# A helical minibinder against a PHP domain protein from Methanoregula

A tyrosine projects from a loop of the target, a PHP domain protein from Methanoregula, offering a ring to pack against and a hydroxyl for hydrogen bonding. A 67-residue minibinder meets it with two of its three helices. All structures and binding outcomes here come from computational prediction, and none from an assay.

Target sequence: MSRTGNEELDLWKFDMHVHSVYSGDSLNEPGMIADSFRKSGVLPIVCDHNTTAGSAAVSHDLRKIDPQIPEILAEEIMTRQGEVVGLFLSEMVPAYLDIRETMAIIHGQGGLVLFPHPFCSWRGSRLWEEYISEIIRGIDIVEGFNGRVIHAGENAAAREFAGRYDKPISVGSDSHRPQDLGRYWLELEPFSTPKELMKALRAGTVRYPVLERFPEEE

Starting binder: RLSPKQLARARAHLRRDARNYRKYNGGDSDDEFTEYFRDRYRYKFQDLFEDGDLTEEEFERLFREVL

Structure prediction before any mutation:
């Protein structure tokens, strides 16, 4: 029978932006990423540069720990106008296409477009700004906190952008080093499909501990 | 320092990325391509430099082997 008492929320912790050794610039072996989840309870979504191979490898290891964890193939894809992340992919998306074509391919696979670190000044060009009216409807999620964004105000600008266009926000470490695994997360109701993720991101139960512990002015 | 296996992975990724870039951006001269790609990857590898896992000399050698 059910118990009464405090409201019980079955929220999972997610780091929605992790890189493995398949990105070439990361030291995170798949086993290290899976071990981080076992120790911290922070479920990583791996989105290596221009490949889904890392997410596939890590998903295999995660499912050994908990078979209920869905396989989520993801990729951080360079386009001519900047980077986008494809979530829930069925196959790798080619790099260096026009951003509009890239988003169409992602959606054609039934995936979601996550727009990473949109105002990070050290990462280069913001050519996407010239195309905002054409691409905004194709953006499903905006990264409202990225752990490698080091200049004050740039994460806050991402959240302000998301609010302007009524987009839900994600949290990602952008981890390339083992010591950064499990450090940043958001809390969501469990999901296994794109529709469930979007519902979870817009639910009143979503939590952002990172925004309480790491104010933008630090 | 990066192990030989870690360096081999970085090299393979860089070689694949360079091939993909040229496939869809064939208008750039070889010099423009090389400068853009080197600058971009210097920032992407910043944690490796900061932690002492990659030296400037190793980075430049890696790029010569690929580009």

That tyrosine is the target's Tyr96. Binder helix 1 runs past the target's Glu29 and Val21 to Gly24, reaching Asn50 and Tyr96. Helix 2 faces the target's Asp25, Leu27, His49, Arg148 and Arg177. Each variant makes replacements in the baseline, the best binder so far, and is compared with it.

(1) Gln6 to His, in helix 1, is predicted to be beneficial. The glutamine only grazes the target's Leu27, whereas the histidine packs against it and hydrogen-bonds to the target's Glu29. A flat ring with polar nitrogens plausibly suits a spot where a hydrocarbon side chain lies beside a carboxylate. His6 joins the baseline.

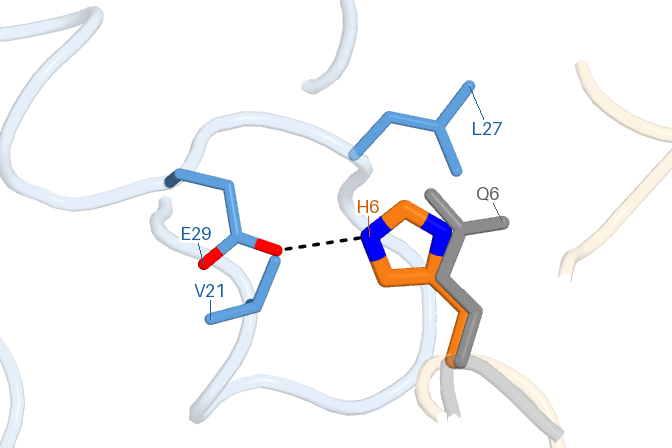
Gln6 to His near the target's Val21, Leu27 and Glu29, with the old side chain gray, the new one orange and target residues blue. Dashes in these pictures mark polar contacts in a single prediction; only those that persist from model to model count as bonds in the text.

(2) With Tyr24 to Ala in helix 1 and Lys44 to Ile in helix 2, predicted affinity falls. Tyr24 rests on the target's Tyr96 and Leu97, and its backbone bonds to Arg80; alanine keeps only a faint touch on Leu97. Isoleucine packs on the target's Asp25, His49 and Met78, but cannot make the lysine's salt bridge to Asp25 or hydrogen bond to His49. Either loss could be responsible, and neither replacement is kept.

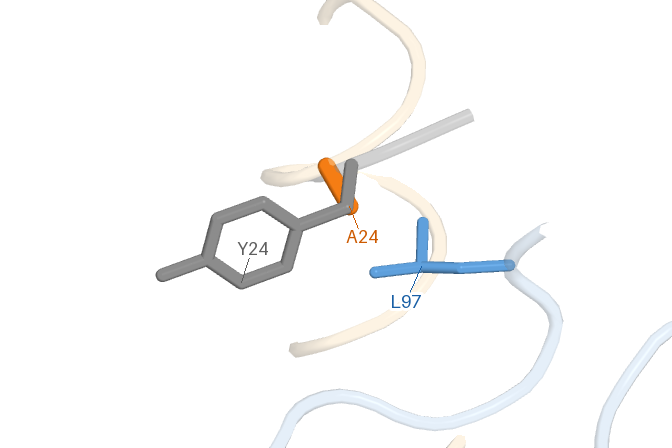
Tyr24 to Ala beside the target's Leu97, with the old binder laid onto the new pose.

(3) Phe37 to Tyr and Leu48 to Lys, both in helix 2, are together expected to reduce affinity. Position 37 loses its marginal contact with the target's Tyr96. Lys48 still packs on the target's Leu27 and adds a hydrogen bond to the Asp25 backbone, but binder His6 and Arg40 lose their bonds to the target's Glu29 and Tyr96. A charge may fit poorly beside Leu27, although the two effects cannot be separated. The baseline stands.

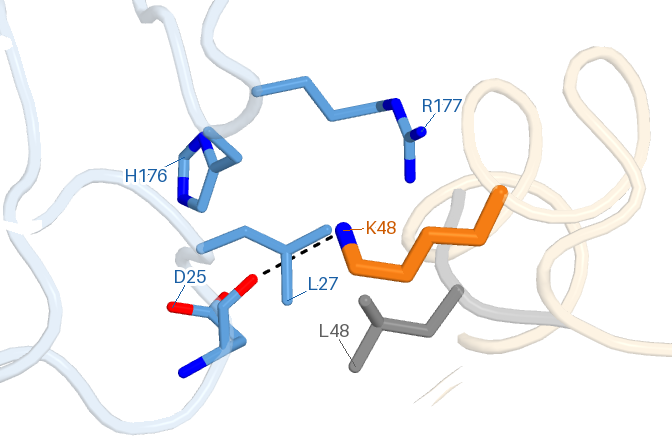
Leu48 to Lys among the target's Asp25, Leu27, His176 and Arg177.

(4) Asp17 to Tyr, in helix 1, is predicted to be strongly deleterious. The aspartate hydrogen-bonds to the target's Asn50 and Tyr96, while the tyrosine variant cannot be placed on the target with confidence. The likely reason is that a bulky ring neither fits the space nor reproduces the bonds of a short carboxylate. Asp17 stays.

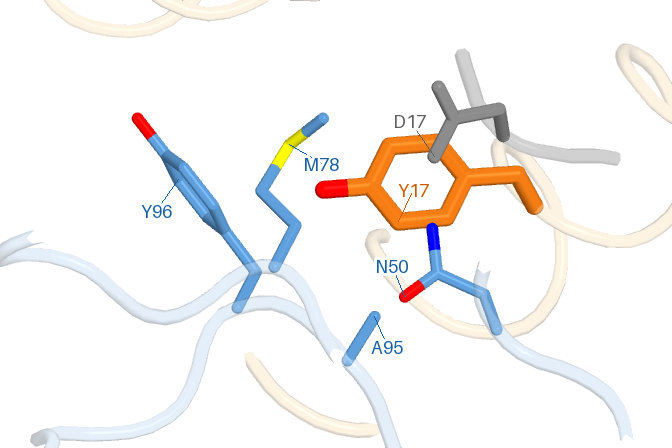
Asp17 to Tyr near the target's Asn50, Met78, Ala95 and Tyr96.

(5) Asn20 to Met in helix 1, combined with Lys44 to Arg in helix 2, is expected to enhance affinity. The asparagine touches only the target's Tyr96, while methionine extends across Pro94 and Ala95 as well. Arg44 keeps the packing on the target's Asp25 and His49 but trades the lysine's polar bonds to them for a salt bridge with Glu83, perhaps thanks to its longer reach. Binder Asn25 also gains hydrogen bonds to the target's Arg80 and Tyr96 backbone. Both replacements are carried forward, with the credit undivided.

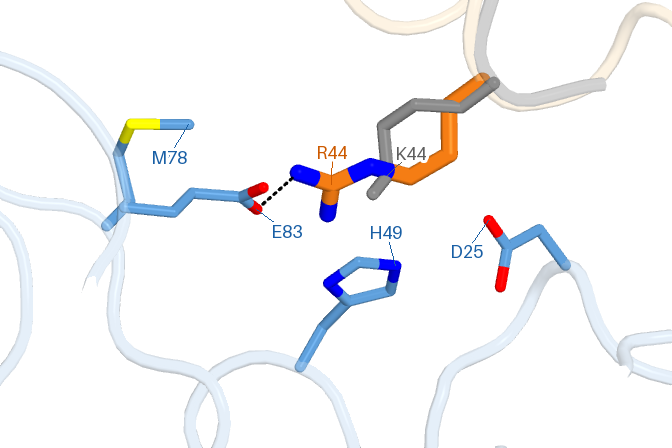
Lys44 to Arg among the target's Asp25, His49, Met78 and Glu83.

(6) Phe37 to Leu and Asp51 to Leu, in helix 2, are jointly predicted to be harmful. Leu37 packs on the target's Met78 and Tyr96, which phenylalanine scarcely reaches, while Leu51 gives up a salt bridge with the target's Arg177. New contacts appear along helix 2, but binder Tyr24 loses its hold on the target's Arg80 and Tyr96, and binder Arg40 its bond to Tyr96. This rearrangement may cost more than the added packing returns. The pair is dropped.

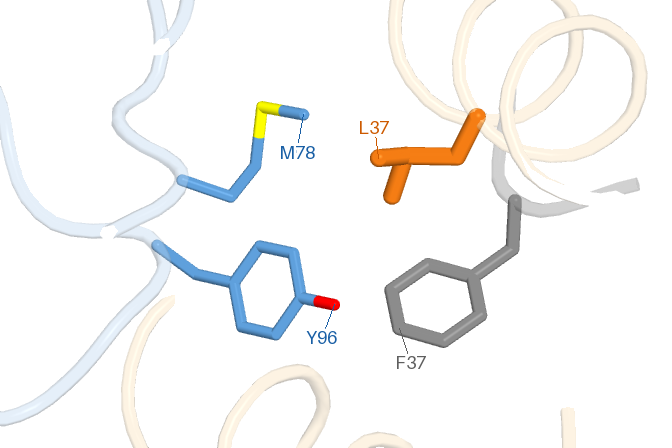
Phe37 to Leu near the target's Met78 and Tyr96, with the old binder laid onto the new pose.

(7) Predicted affinity rises with Arg9 to Phe, in helix 1. The arginine packs on the target's Val21 and pairs with Glu29. Phenylalanine covers both Val21 and Tyr22, a nonpolar patch that probably favors an aromatic ring. Binder Lys5 takes over the salt bridge to Glu29, although binder Asn25 loses its recently gained hydrogen bonds. Phe9 enters the baseline.

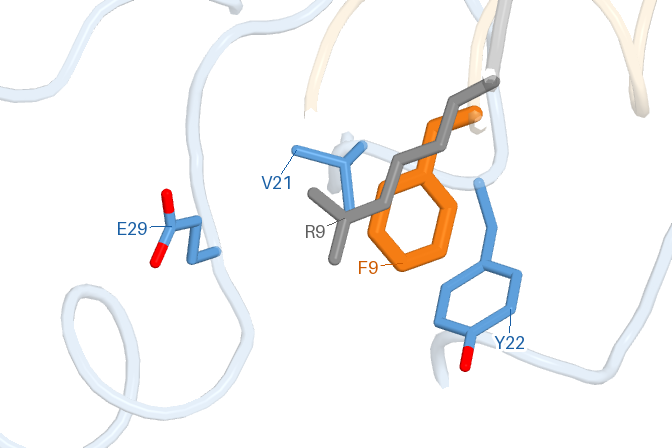
Arg9 to Phe beside the target's Val21, Tyr22 and Glu29.

(8) When Phe9 to Arg in helix 1 accompanies Arg40 to Lys in helix 2, predicted affinity falls. Arg9 recovers its salt bridge with the target's Glu29, but binder Lys5 loses its own, and the packing on the target's Tyr22 disappears. Lys40 hydrogen-bonds to the target's Tyr96, where arginine packs. Given variant 7, losing the ring is the likely cause, with the lysine's share unknown. Phe9 and Arg40 remain.

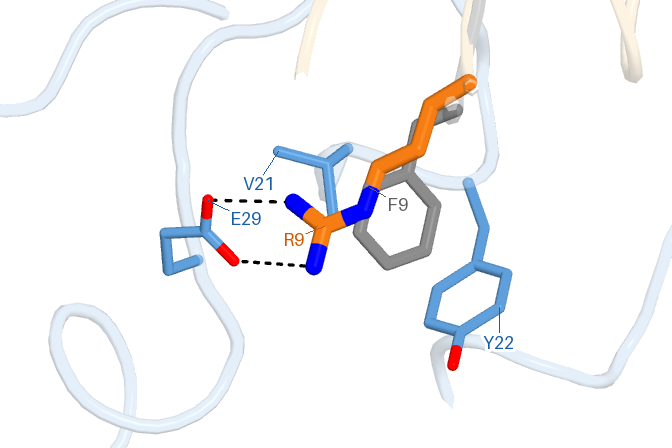
Phe9 to Arg beside the target's Val21, Tyr22 and Glu29.

(9) Leu48 to Glu, in helix 2, is predicted to be deleterious. The glutamate forms a salt bridge with the target's Arg177 but abandons the leucine's packing on Leu27, and binder Arg44 loses its bridge to the target's Glu83. An exposed ion pair seems a poor exchange for these contacts. Both charges tried here belong to variants predicted to bind more weakly, which suggests a nonpolar preference. Leu48 is retained.

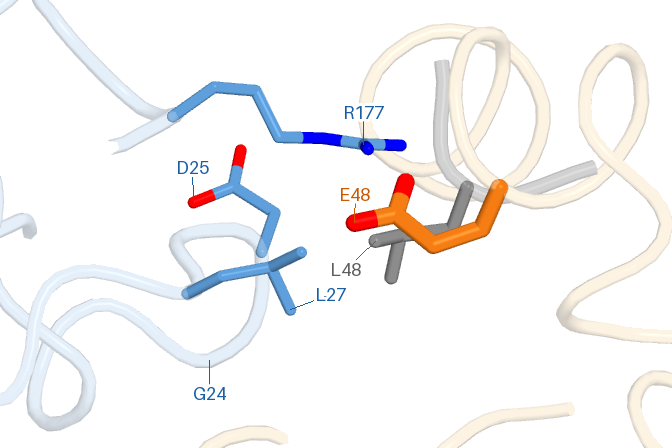
Leu48 to Glu among the target's Gly24, Asp25, Leu27 and Arg177.

(10) Met20 to Ala in helix 1, with Tyr43 to Glu in helix 2, is predicted to be neutral. Methionine lies across the target's Met92, Pro94 and Ala95, while alanine touches only Tyr96. Glu43 packs on the target's Trp122 and Arg123, where the tyrosine has no lasting contact. The changes may offset each other, or both may matter little. The baseline is unchanged.

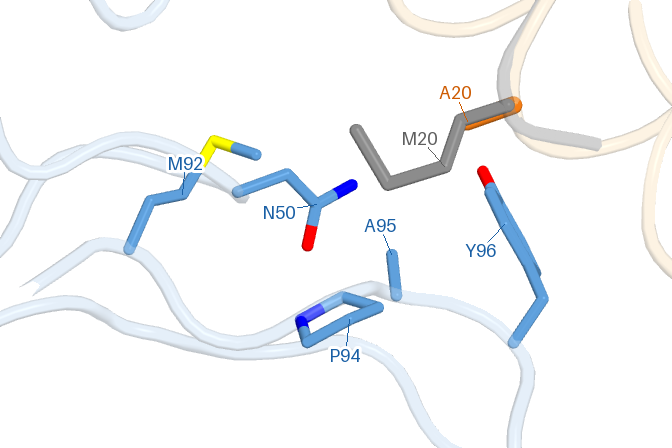
Met20 to Ala near the target's Met92, Pro94, Ala95 and Tyr96.

(11) Met20 to Ala and Tyr21 to Leu, neighbors in helix 1, leave predicted affinity about level. Alanine again trades the methionine's contacts for the target's Tyr96, and leucine packs on that ring as Tyr21 does. Binder Tyr24 loses its backbone bond to the target's Arg80 without evident cost. This stretch appears to accept smaller nonpolar side chains, but neither is adopted.

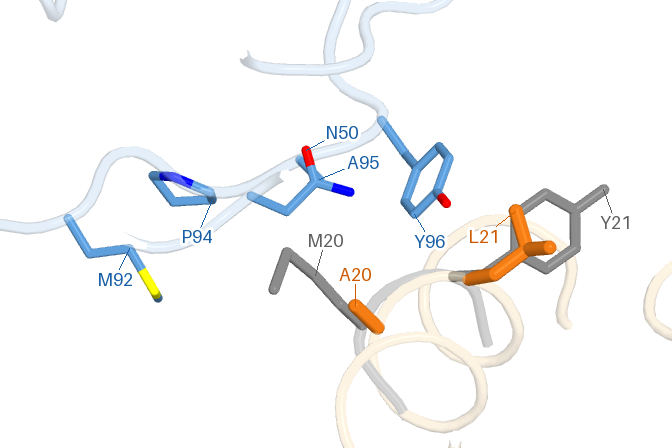
Met20 to Ala and Tyr21 to Leu near the target's Met92, Pro94, Ala95 and Tyr96.

(12) Lys5 to Arg, early in helix 1, is predicted to be harmless. Both side chains form a salt bridge with the target's Glu29, so either long, positive residue seems to serve. Lys5 stays.

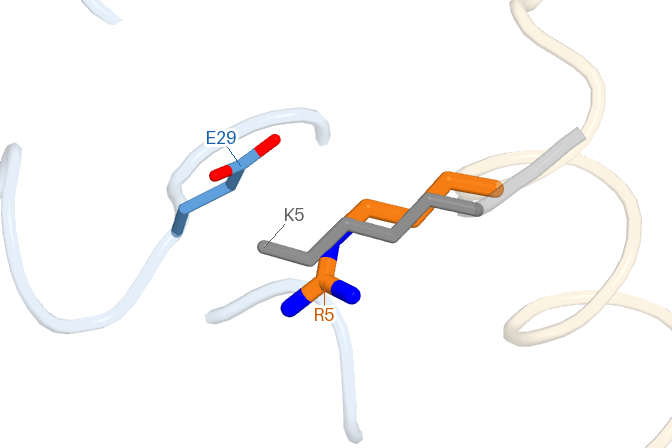
Lys5 to Arg beside the target's Glu29.

(13) Glu58 to Asp, in helix 3, is expected to leave affinity essentially unchanged. Neither residue makes a persistent contact with the target, and the charge is conserved. The baseline keeps glutamate.

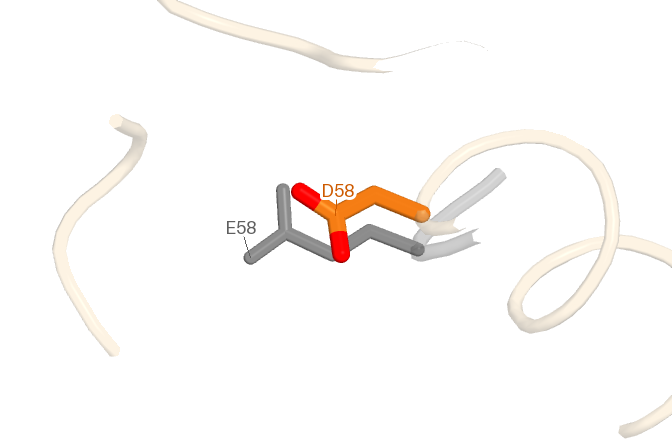
Glu58 to Asp, with no target residue close enough to draw.

(14) On its own, Tyr21 to Leu in helix 1 is predicted to be neutral. Either side chain packs on the target's Tyr96, suggesting that the contact needs neither an aromatic ring nor a hydroxyl from the binder. Tyr21 is kept.

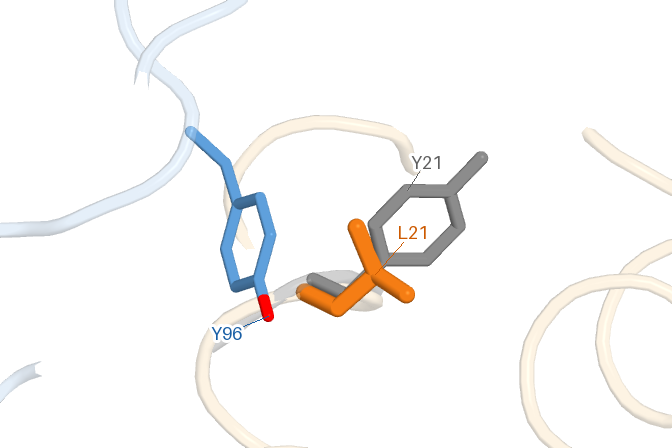
Tyr21 to Leu against the target's Tyr96.

(15) Predicted affinity holds steady with Pro4 to Glu, at the start of helix 1. Neither residue engages the target consistently, and both are commonly comfortable in the first turn of a helix. Pro4 remains.

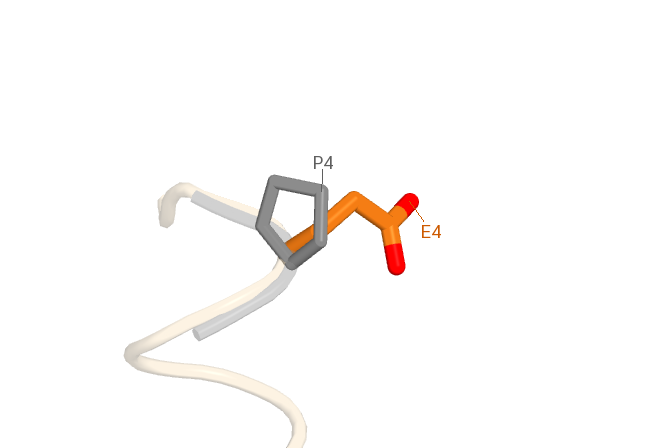
Pro4 to Glu, with no target residue near enough to show.

(16) Met20 to Ala alone, in helix 1, is predicted to be harmless. Exchanging contacts with the target's Met92, Pro94 and Ala95 for one with Tyr96 makes little difference, so the methionine's spread seems dispensable. The gain in variant 5 may therefore owe more to Arg44, or to removing the asparagine, though neither is tested alone. Met20 stays.

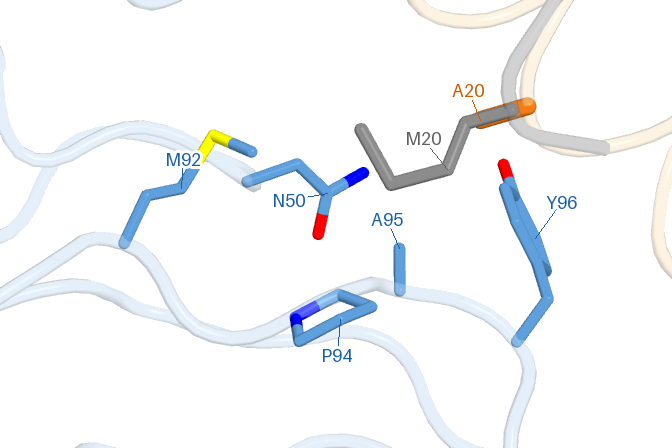
Met20 to Ala near the target's Asn50, Met92, Pro94, Ala95 and Tyr96.

(17) Asp51 to Ala, in helix 2, is expected to have little effect on affinity. The salt bridge with the target's Arg177 shrinks to a glancing contact, so this pair probably contributes little, as is common for ion pairs open to water. Its loss is thus unlikely to explain variant 6 by itself. Asp51 is retained.

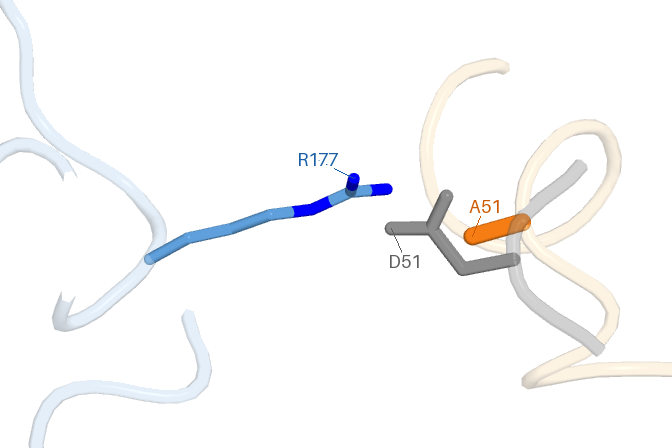
Asp51 to Ala beside the target's Arg177.

(18) Asp53 to Gln, in the loop after helix 2, is predicted to be neutral. Aspartate brushes the target's Leu27 and Arg177, whereas glutamine packs on Leu27. The added contact may be too peripheral to count, and the baseline keeps aspartate.

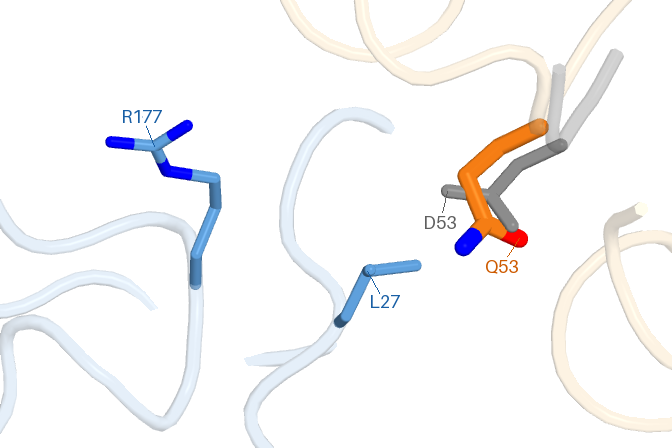
Asp53 to Gln near the target's Leu27 and Arg177.

The best design overall is variant 7, which carries Gln6 to His, Arg9 to Phe, Asn20 to Met and Lys44 to Arg. Its predicted affinity is far higher than that of the starting binder, and its interface is modelled with confidence.

Final binder: RLSPKHLAFARAHLRRDARMYRKYNGGDSDDEFTEYFRDRYRYRFQDLFEDGDLTEEEFERLFREVL

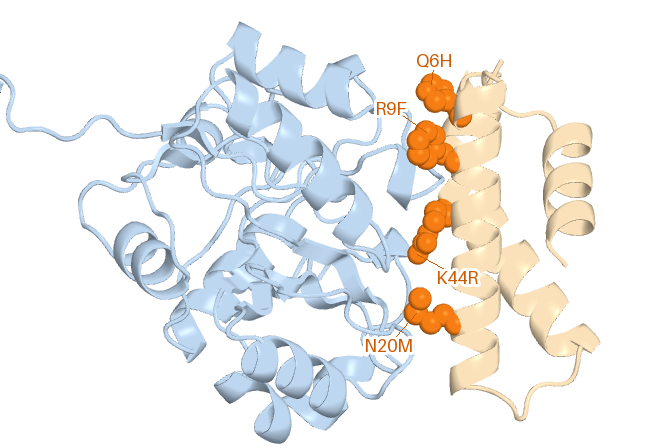
The whole final complex, with the target pale blue, the binder pale orange and the side chains that differ from the start as orange spheres.

Along helix 1, the predictions favor histidine at binder position 6, against the target's Leu27 and Glu29, and an aromatic ring at 9, over Val21 and Tyr22, with a positive residue at 5 to pair with Glu29. They favor keeping the short aspartate at 17, bonded to the target's Asn50 and Tyr96. Binder His13 bonds to the backbone of the target's Tyr22 and Ser23, but is never varied. Binder Tyr24, on the target's Pro94 and Leu97, is best kept, although it is replaced only as part of a pair.

Along helix 2, the predictions favor leucine at 48, against the target's Leu27, and, less certainly, arginine at 44, reaching Glu83. Binder Asp47 pairs with the target's Arg148 but is untested. Positions 4, 20, 21, 51, 53 and 58 each tolerate the single replacement tried. The predictions argue against a bulky ring at 17, a charge at 48, and salt bridges gained at the expense of nonpolar packing.